The starting design was a nanobody (VHH) of 123 residues, modelled against a SufE family protein from the Alteromonas/Salinimonas group. All structures and binding effects described here were computed, and none was measured.

Target sequence: MSEALLPIARQVKAAGSWDELTRQLMLAAKTLPAMPAQLKVEANQVRGCQSKVWLAYNPVLSPAFQGYSEAKIIRGVLTVLLEKANDLSGSQRPAYDYTGYLTRLGISRNISQSRADGVAQIIRRLHELAC

Starting nanobody: QVQLQESGGGLVQPGGSLRLSCAASGDFFSIEAVGWYRQAPGHQRELVAVKIGEDYTGYTESVKGRFTISRDNARKMVYLQMNSLKPEDTAVYYCNAGKRAGDFYGLSPDGYWGQGTQVTVSS

Here is the predicted structure of the unmutated complex.
Amino acid sequence: MSEALLPIARQVKAAGSWDELTRQLMLAAKTLPAMPAQLKVEANQVRGCQSKVWLAYNPVLSPAFQGYSEAKIIRGVLTVLLEKANDLSGSQRPAYDYTGYLTRLGISRNISQSRADGVAQIIRRLHELAC
Amino acid sequence: QVQLQESGGGLVQPGGSLRLSCAASGDFFSIEAVGWYRQAPGHQRELVAVKIGEDYTGYTESVKGRFTISRDNARKMVYLQMNSLKPEDTAVYYCNAGKRAGDFYGLSPDGYWGQGTQVTVSS
Repeated sequence: MSEALLPIARQVKAAGSWDELTRQLMLAAKTLPAMPAQLKVEANQVRGCQSKVWLAYNPVLSPAFQGYSEAKIIRGVLTVLLEKANDLSGSQRPAYDYTGYLTRLGISRNISQSRADGVAQIIRRLHELAC
Repeated sequence: QVQLQESGGGLVQPGGSLRLSCAASGDFFSIEAVGWYRQAPGHQRELVAVKIGEDYTGYTESVKGRFTISRDNARKMVYLQMNSLKPEDTAVYYCNAGKRAGDFYGLSPDGYWGQGTQVTVSS
């Protein structure tokens, strides 16, 4: 059982249709803890996203990453990404293949190009913060 | 502009509990983040818990689930409830208050510090 998916990823993977996948991403978005306004500052903002996205990282805290997105579908994808990122060890985080992870979960084919561009920027930032 | 004073430390057996208090004077309402650090002999001071705004709390993995930080703005108090204490928790605990949380996802070392309170966990 060493291959068990994390809880939110398991729900997303189990989706049998585009509509069900979208519903699971929206449900995931609702589970993301609110990010305090004091952390939603320019220094934490992910560049290149059409909607505002913030990421903050402190490797000594648990969870080490927190983030938020104003756009609900992006927030759902972010929640899936942060579930994985926070499960990884600090040494694993700088090079983890988040893009492949989203593809394996079936997310990549379900989002528009502009959303895909934003997700790519979020992934770049996850790697940058972890280095 | 803000002065902090800790209390509530002491000697406790493993598995016991303590509640640390941090009384603030001055302009506490301008403080965006509060937290607790600890320093054991021969070690660097390390972050233990942080509270940012009203809704966010963060903990190091070693204390998560056992310690709870809280803040009472009306009374100008910060608390650390410590349950299931272990010998490894033995340290001087320092209250910290930071005017700005946003640059660090945690407390700034340049914030306001208390004098510390000793917690000793031993049989």

Residues are numbered sequentially along each chain, without an antibody numbering scheme. Binder residues E32 (CDR1) and A101 (CDR3) rested against Q38 in a target helix. In CDR2, I52 lay against target P36, Q38 and L39, and Y56 against target P36 and Q66. In CDR3, Y105 reached across target L39, A56, N58, L61 and Q66. Along a target loop, L61 met binder L47 and V50, while S62 formed hydrogen bonds with binder Y59, E61 and K64. Each mutant was compared with its parent sequence, the best design up to that point.

## Mutant A101→N

There was reason to expect that A101→N made binding to the target much weaker. The CDR3 alanine had set its methyl group against target Q38, whereas the mutant could not be placed reliably on the target. A larger, polar amide may not have fitted there, although no contacts were available to confirm this.

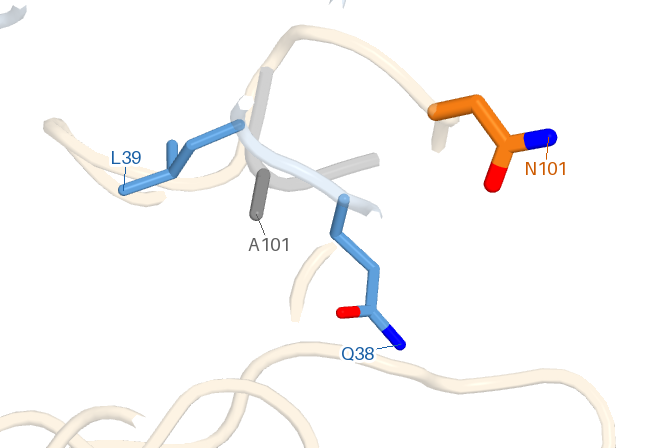
A101→N near target Q38 and L39, with the mutant overlaid on the parent's pose (old side chain gray, new one orange, target residues blue). Only one of the repeated predictions is pictured each time, with dashes for its possible hydrogen bonds; the description keeps to bonds found in a majority of the models.

## Mutant G53→D

Compared with the parent sequence, G53→D produced far looser predicted binding. This CDR2 glycine had only grazed target Q38, and with aspartate no dependable binding arrangement emerged. The added bulk and charge may have crowded the interface, or the loop may have needed glycine's backbone freedom.

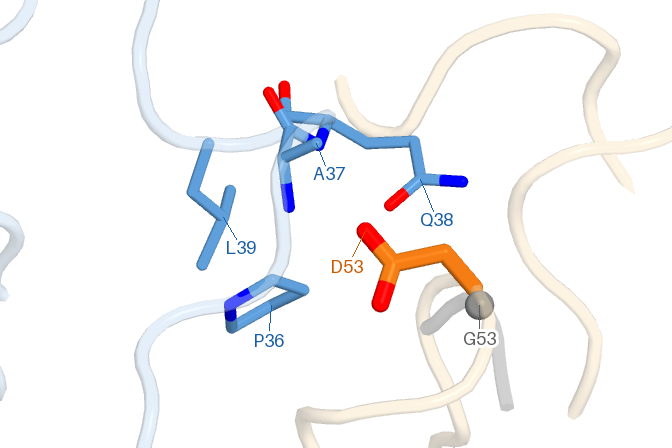
G53→D overlaid on the parent's pose, beside target P36, A37, Q38 and L39.

## Mutant I52→T

According to the prediction, the I52→T mutant bound far worse than the parent sequence. Isoleucine had given CDR2 a nonpolar surface against target P36, Q38 and L39. The mutant's position on the target was uncertain, suggesting that the shorter, more polar threonine could not supply that surface.

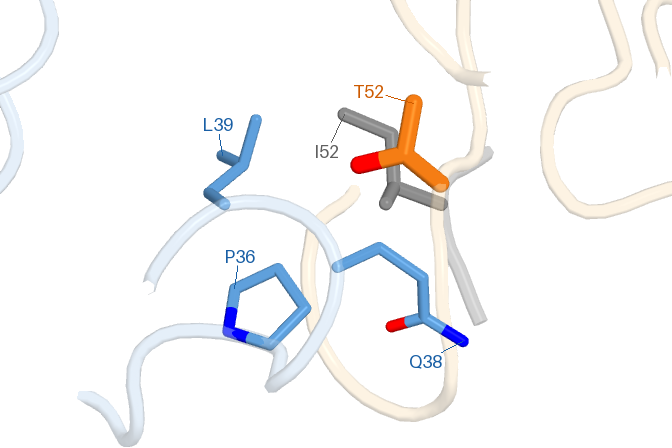
I52→T overlaid on the parent's pose, with target P36, Q38 and L39.

## Mutant Y56→Q

Following Y56→Q, the nanobody was predicted to bind much more weakly. The CDR2 tyrosine had lain against target P36 and Q66, and its replacement left no trustworthy model of the complex. Aromatic rings pair well with proline, and a flexible glutamine probably made a poor substitute.

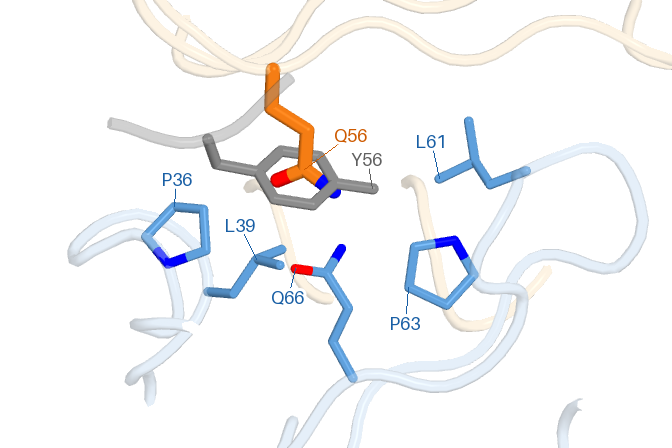
Y56→Q among target P36, L39, L61, P63 and Q66.

## Mutant Y105→A

For the Y105→A mutant, the computed affinity declined steeply. Besides spanning target L39, A56, N58, L61 and Q66, this CDR3 tyrosine had hydrogen-bonded to Q66 and, through its backbone, to N58. No convincing pose was found with alanine, plausibly because the ring had tied together helix, strand and loop surfaces.

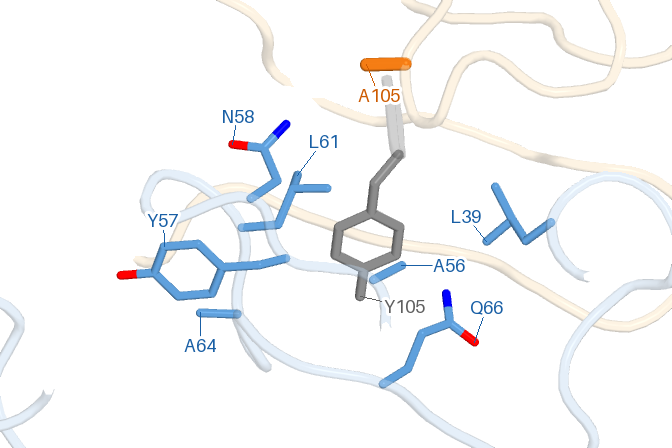
Y105→A overlaid on the parent's pose, with target residues including L39, A56, N58, L61 and Q66.

## Mutant G102→V

The G102→V mutant was expected to bind more tightly than the parent sequence, and the edit was carried forward. Glycine and valine at this CDR3 position both merely brushed target Q38, L39, V41 and N44, so the contacts did not explain the gain. Valine may have restricted the loop's motion.

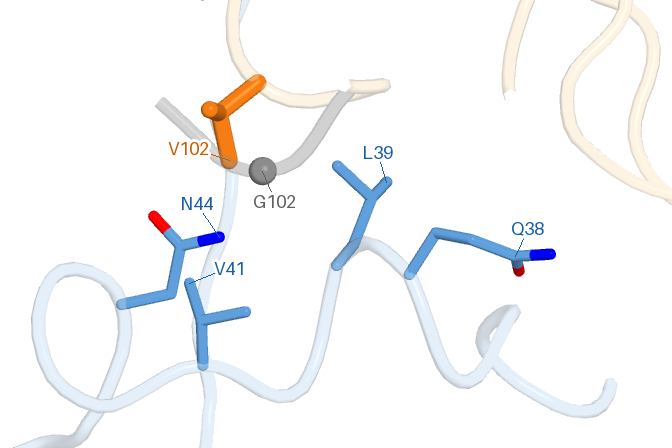
G102→V beside target Q38, L39, V41 and N44.

## Mutant G106→T

There were grounds to expect that G106→T made binding stronger, and it joined V102 in the parent sequence. Neither residue at this CDR3 position touched the target consistently, and binder K64 lost its packing against target S62. The benefit was therefore unexplained by contacts, though a stiffer loop was again conceivable.

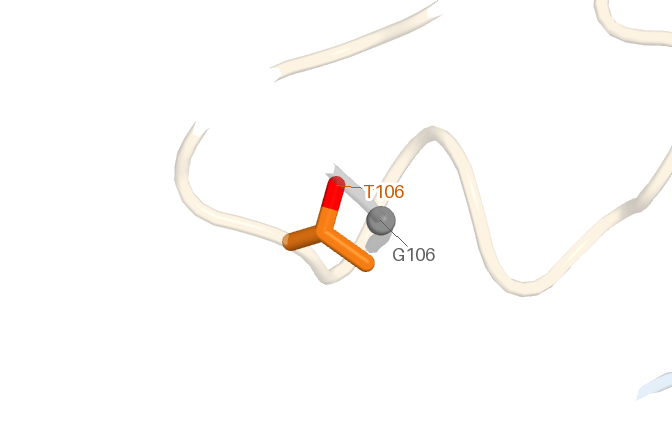
G106→T, with no target residue near enough to be drawn.

## Mutant I52→F

Set against the parent sequence, I52→F produced much looser modelled binding. Phenylalanine still met target P36, Q38 and L39, and binder V102 even settled against target V41, so no lost contact accounted for the decline. Taken with the threonine result, this suggested that the site needed isoleucine's size and branched shape as well as its hydrophobicity.

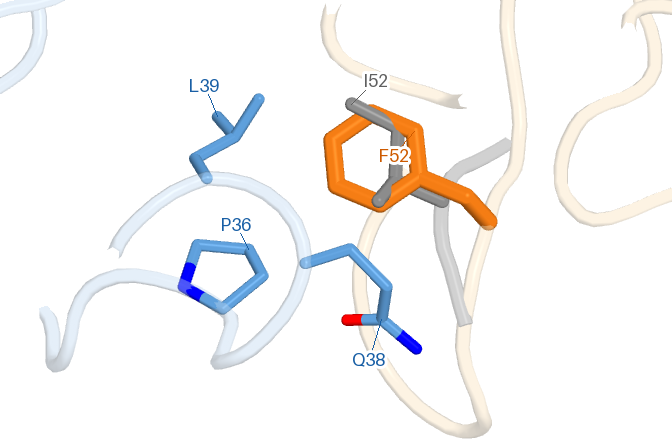
I52→F against target P36, Q38 and L39.

## Mutant T57→S

The prediction had the T57→S mutant binding better than the parent sequence, and the edit was kept alongside V102 and T106. Neither side chain made lasting contact with the target. Removing a methyl group next to binder Y56 may have eased the conformation of CDR2, but the contacts gave no evidence for this.

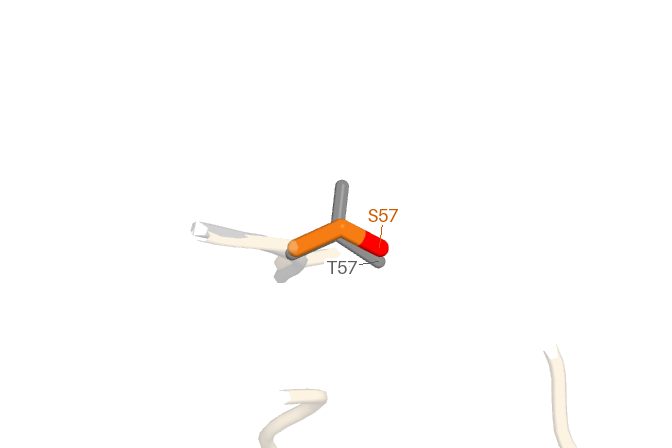
T57→S, with no target residue within drawing distance.

## Mutant A101→V

After A101→V, the nanobody was predicted to bind far more weakly. Valine retained the contact with target Q38 and reached L39, but binder Y105 came away from target L61. As with asparagine, extra bulk seemed the likely difficulty, here perhaps disturbing the seating of CDR3.

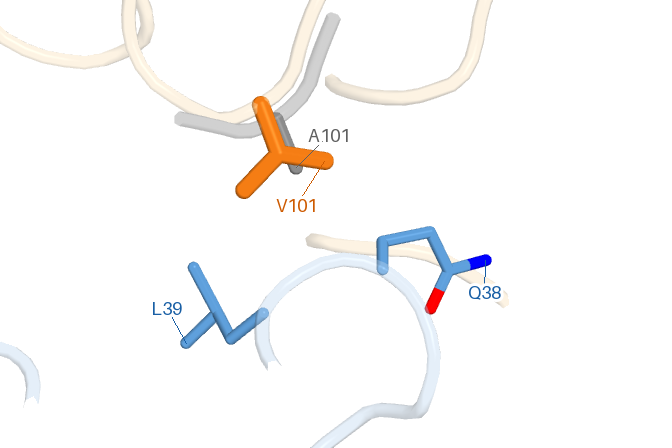
A101→V beside target Q38 and L39.

## Mutant Y56→W

For the Y56→W mutant, predicted affinity held roughly steady, and the parent sequence kept its tyrosine. Tryptophan preserved the packing against target P36 and Q66 but lacked the hydrogen bond that Y56 by then made to Q66. An aromatic face thus appeared to matter more than the hydroxyl group.

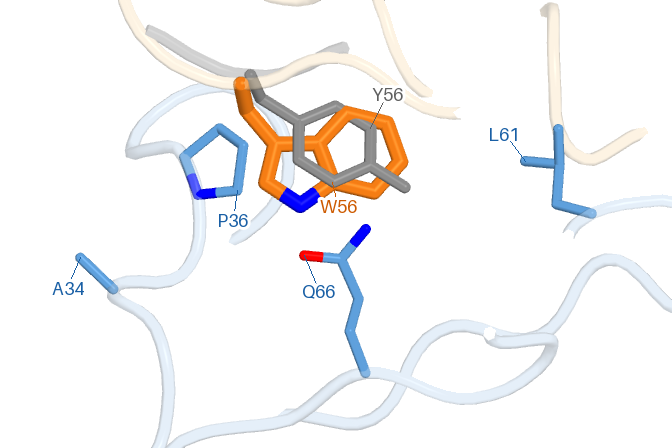
Y56→W with target A34, P36, L61 and Q66.

## Mutant Y59→N

One would have expected the Y59→N mutant to bind much more weakly than the parent sequence. The main-chain hydrogen bond between this CDR2 residue and target S62 survived, but binder K64 lost its bond to the S62 backbone. The tyrosine ring may have supported the neighbouring framework in a way that asparagine could not.

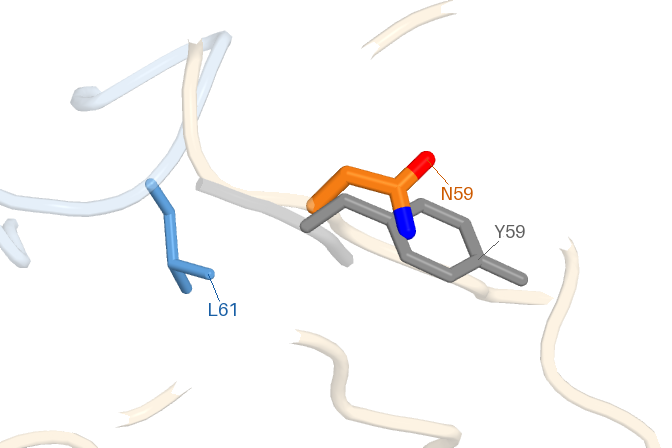
Y59→N near target L61.

## Mutant E32→D

There was reason to expect that E32→D weakened binding. Both acidic residues lay against target Q38 from CDR1, so the contacts did not distinguish them. Because the charge was conserved, aspartate's shorter reach was a plausible cause.

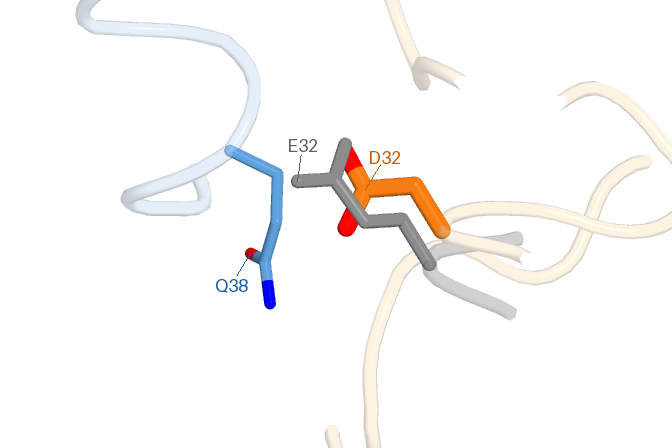
E32→D beside target Q38.

## Mutant A101→T

Relative to the parent sequence, A101→T gave far looser computed binding. Threonine remained against target Q38 and added a hydrogen bond to its backbone, which evidently did not compensate. Asparagine, valine and threonine differ in polarity but are all larger than alanine, pointing to a limit on space at this position.

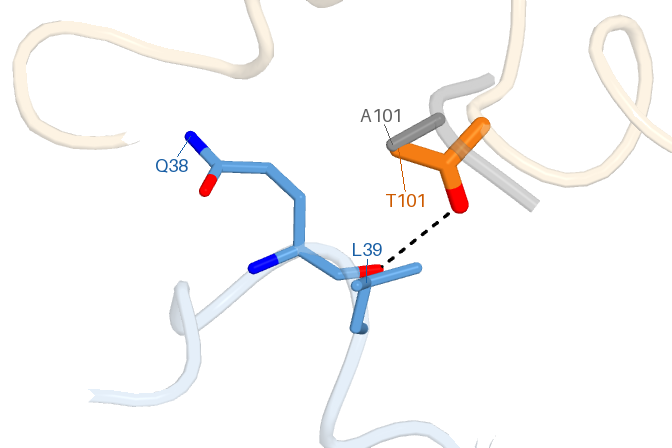
A101→T next to target Q38 and L39.

## Mutant Y56→I

According to the prediction, the Y56→I mutant bound much worse than the parent sequence. Isoleucine touched target P36, L61 and Q66 without the hydrogen bond to Q66, and the nanobody shifted. Binder E32 gained contacts with target P36 and the A37 backbone, and binder I52 with target L61. However, binder L47 separated from target V60 and L61, as did binder V50 from L61. Alongside glutamine and tryptophan, this suggested that an aromatic ring here helped to hold the pose.

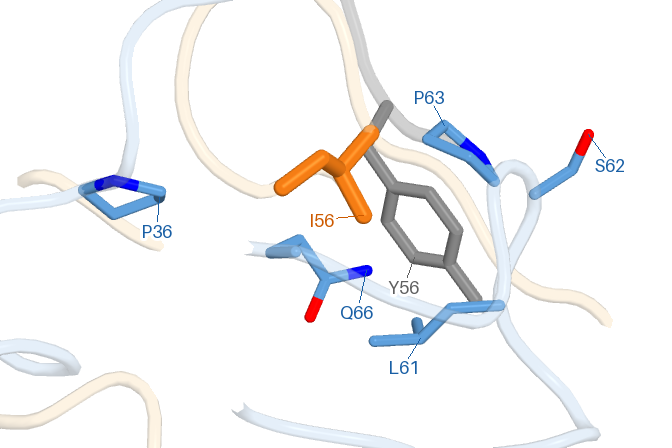
Y56→I with the old binder overlaid on the new pose, near target P36, L61, S62, P63 and Q66.

## Mutant F29→S

Following F29→S, the nanobody was predicted to bind about as strongly as before, and the edit was not retained. Neither residue at this CDR1 position engaged the target steadily, which probably explained why so large a chemical change mattered so little.

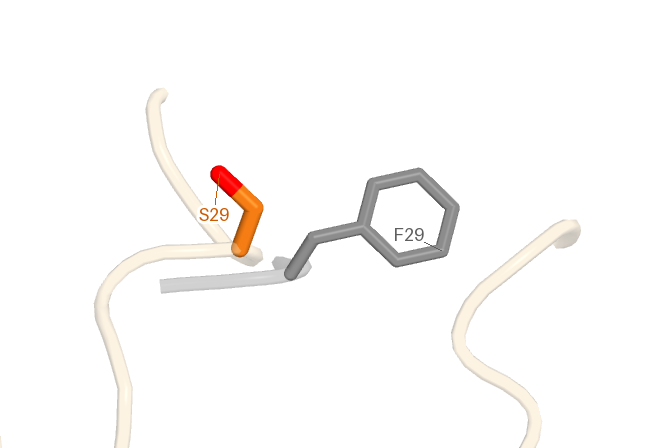
F29→S, with no target residue close enough to appear.

## Mutant G58→L

For the G58→L mutant, predicted affinity improved, and the edit was kept. Where the CDR2 glycine had scarcely reached target L61, leucine fitted against both L61 and Q66. Nearby, binder Y105 gained packing against target Q66 and lost it against L61, while binder Y56 gave up its hydrogen bond to Q66. Covering the target's leucine with another nonpolar side chain probably outweighed those losses.

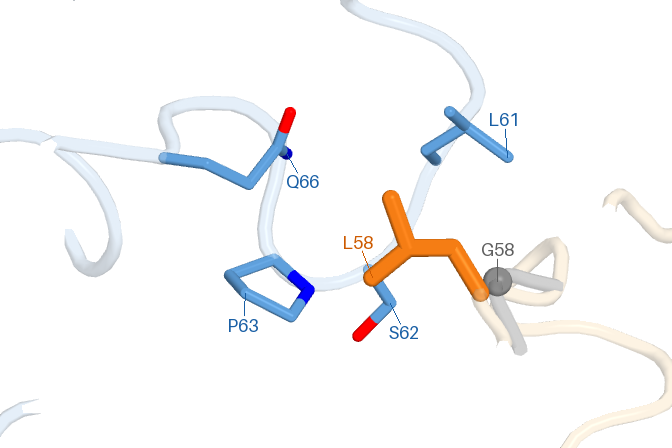
G58→L with target L61, S62, P63 and Q66.

## The resulting design and the target's preferences

The best design combined T57→S, G58→L, G102→V and G106→T. It was predicted to bind far better than the starting nanobody, and its interface was modelled with confidence.

Final sequence: QVQLQESGGGLVQPGGSLRLSCAASGDFFSIEAVGWYRQAPGHQRELVAVKIGEDYSLYTESVKGRFTISRDNARKMVYLQMNSLKPEDTAVYYCNAGKRAVDFYTLSPDGYWGQGTQVTVSS

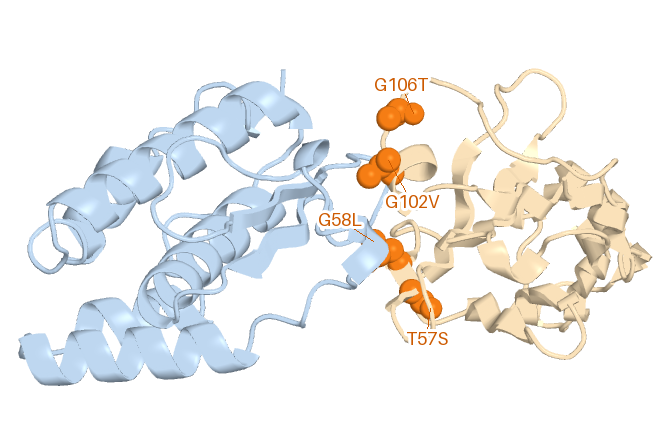
The whole final complex, with the target pale blue, the binder pale orange and the side chains that differ from the start as orange spheres.

The predictions favored a binder closely fitted to two neighbouring parts of the target. Around target P36, Q38 and L39, they preferred a branched, nonpolar isoleucine at binder position 52, an aromatic tyrosine or tryptophan at 56, and glutamate over aspartate at 32, with G53 and A101 left small. Along the target loop containing V60, L61 and S62, the favored design offered packing from binder L47, V50, L58 and T60, and hydrogen bonds from E61, K64 and the backbone of Y59. The large ring of binder Y105 linked target L39 to A56, Y57, N58 and Q66, while binder F104 made a backbone hydrogen bond with target N58. At binder positions with little or no contact, serine at 57, valine at 102 and threonine at 106 were preferred for reasons that remained uncertain.

The predictions argued against enlarging binder A101, putting aspartate at 53, exchanging I52 for a smaller polar or larger aromatic residue, and removing the ring from Y56, Y59 or Y105. An added contact was not enough to improve modelled binding, and extra bulk was favored only where there appeared to be room for it, as at binder position 58 beside target L61.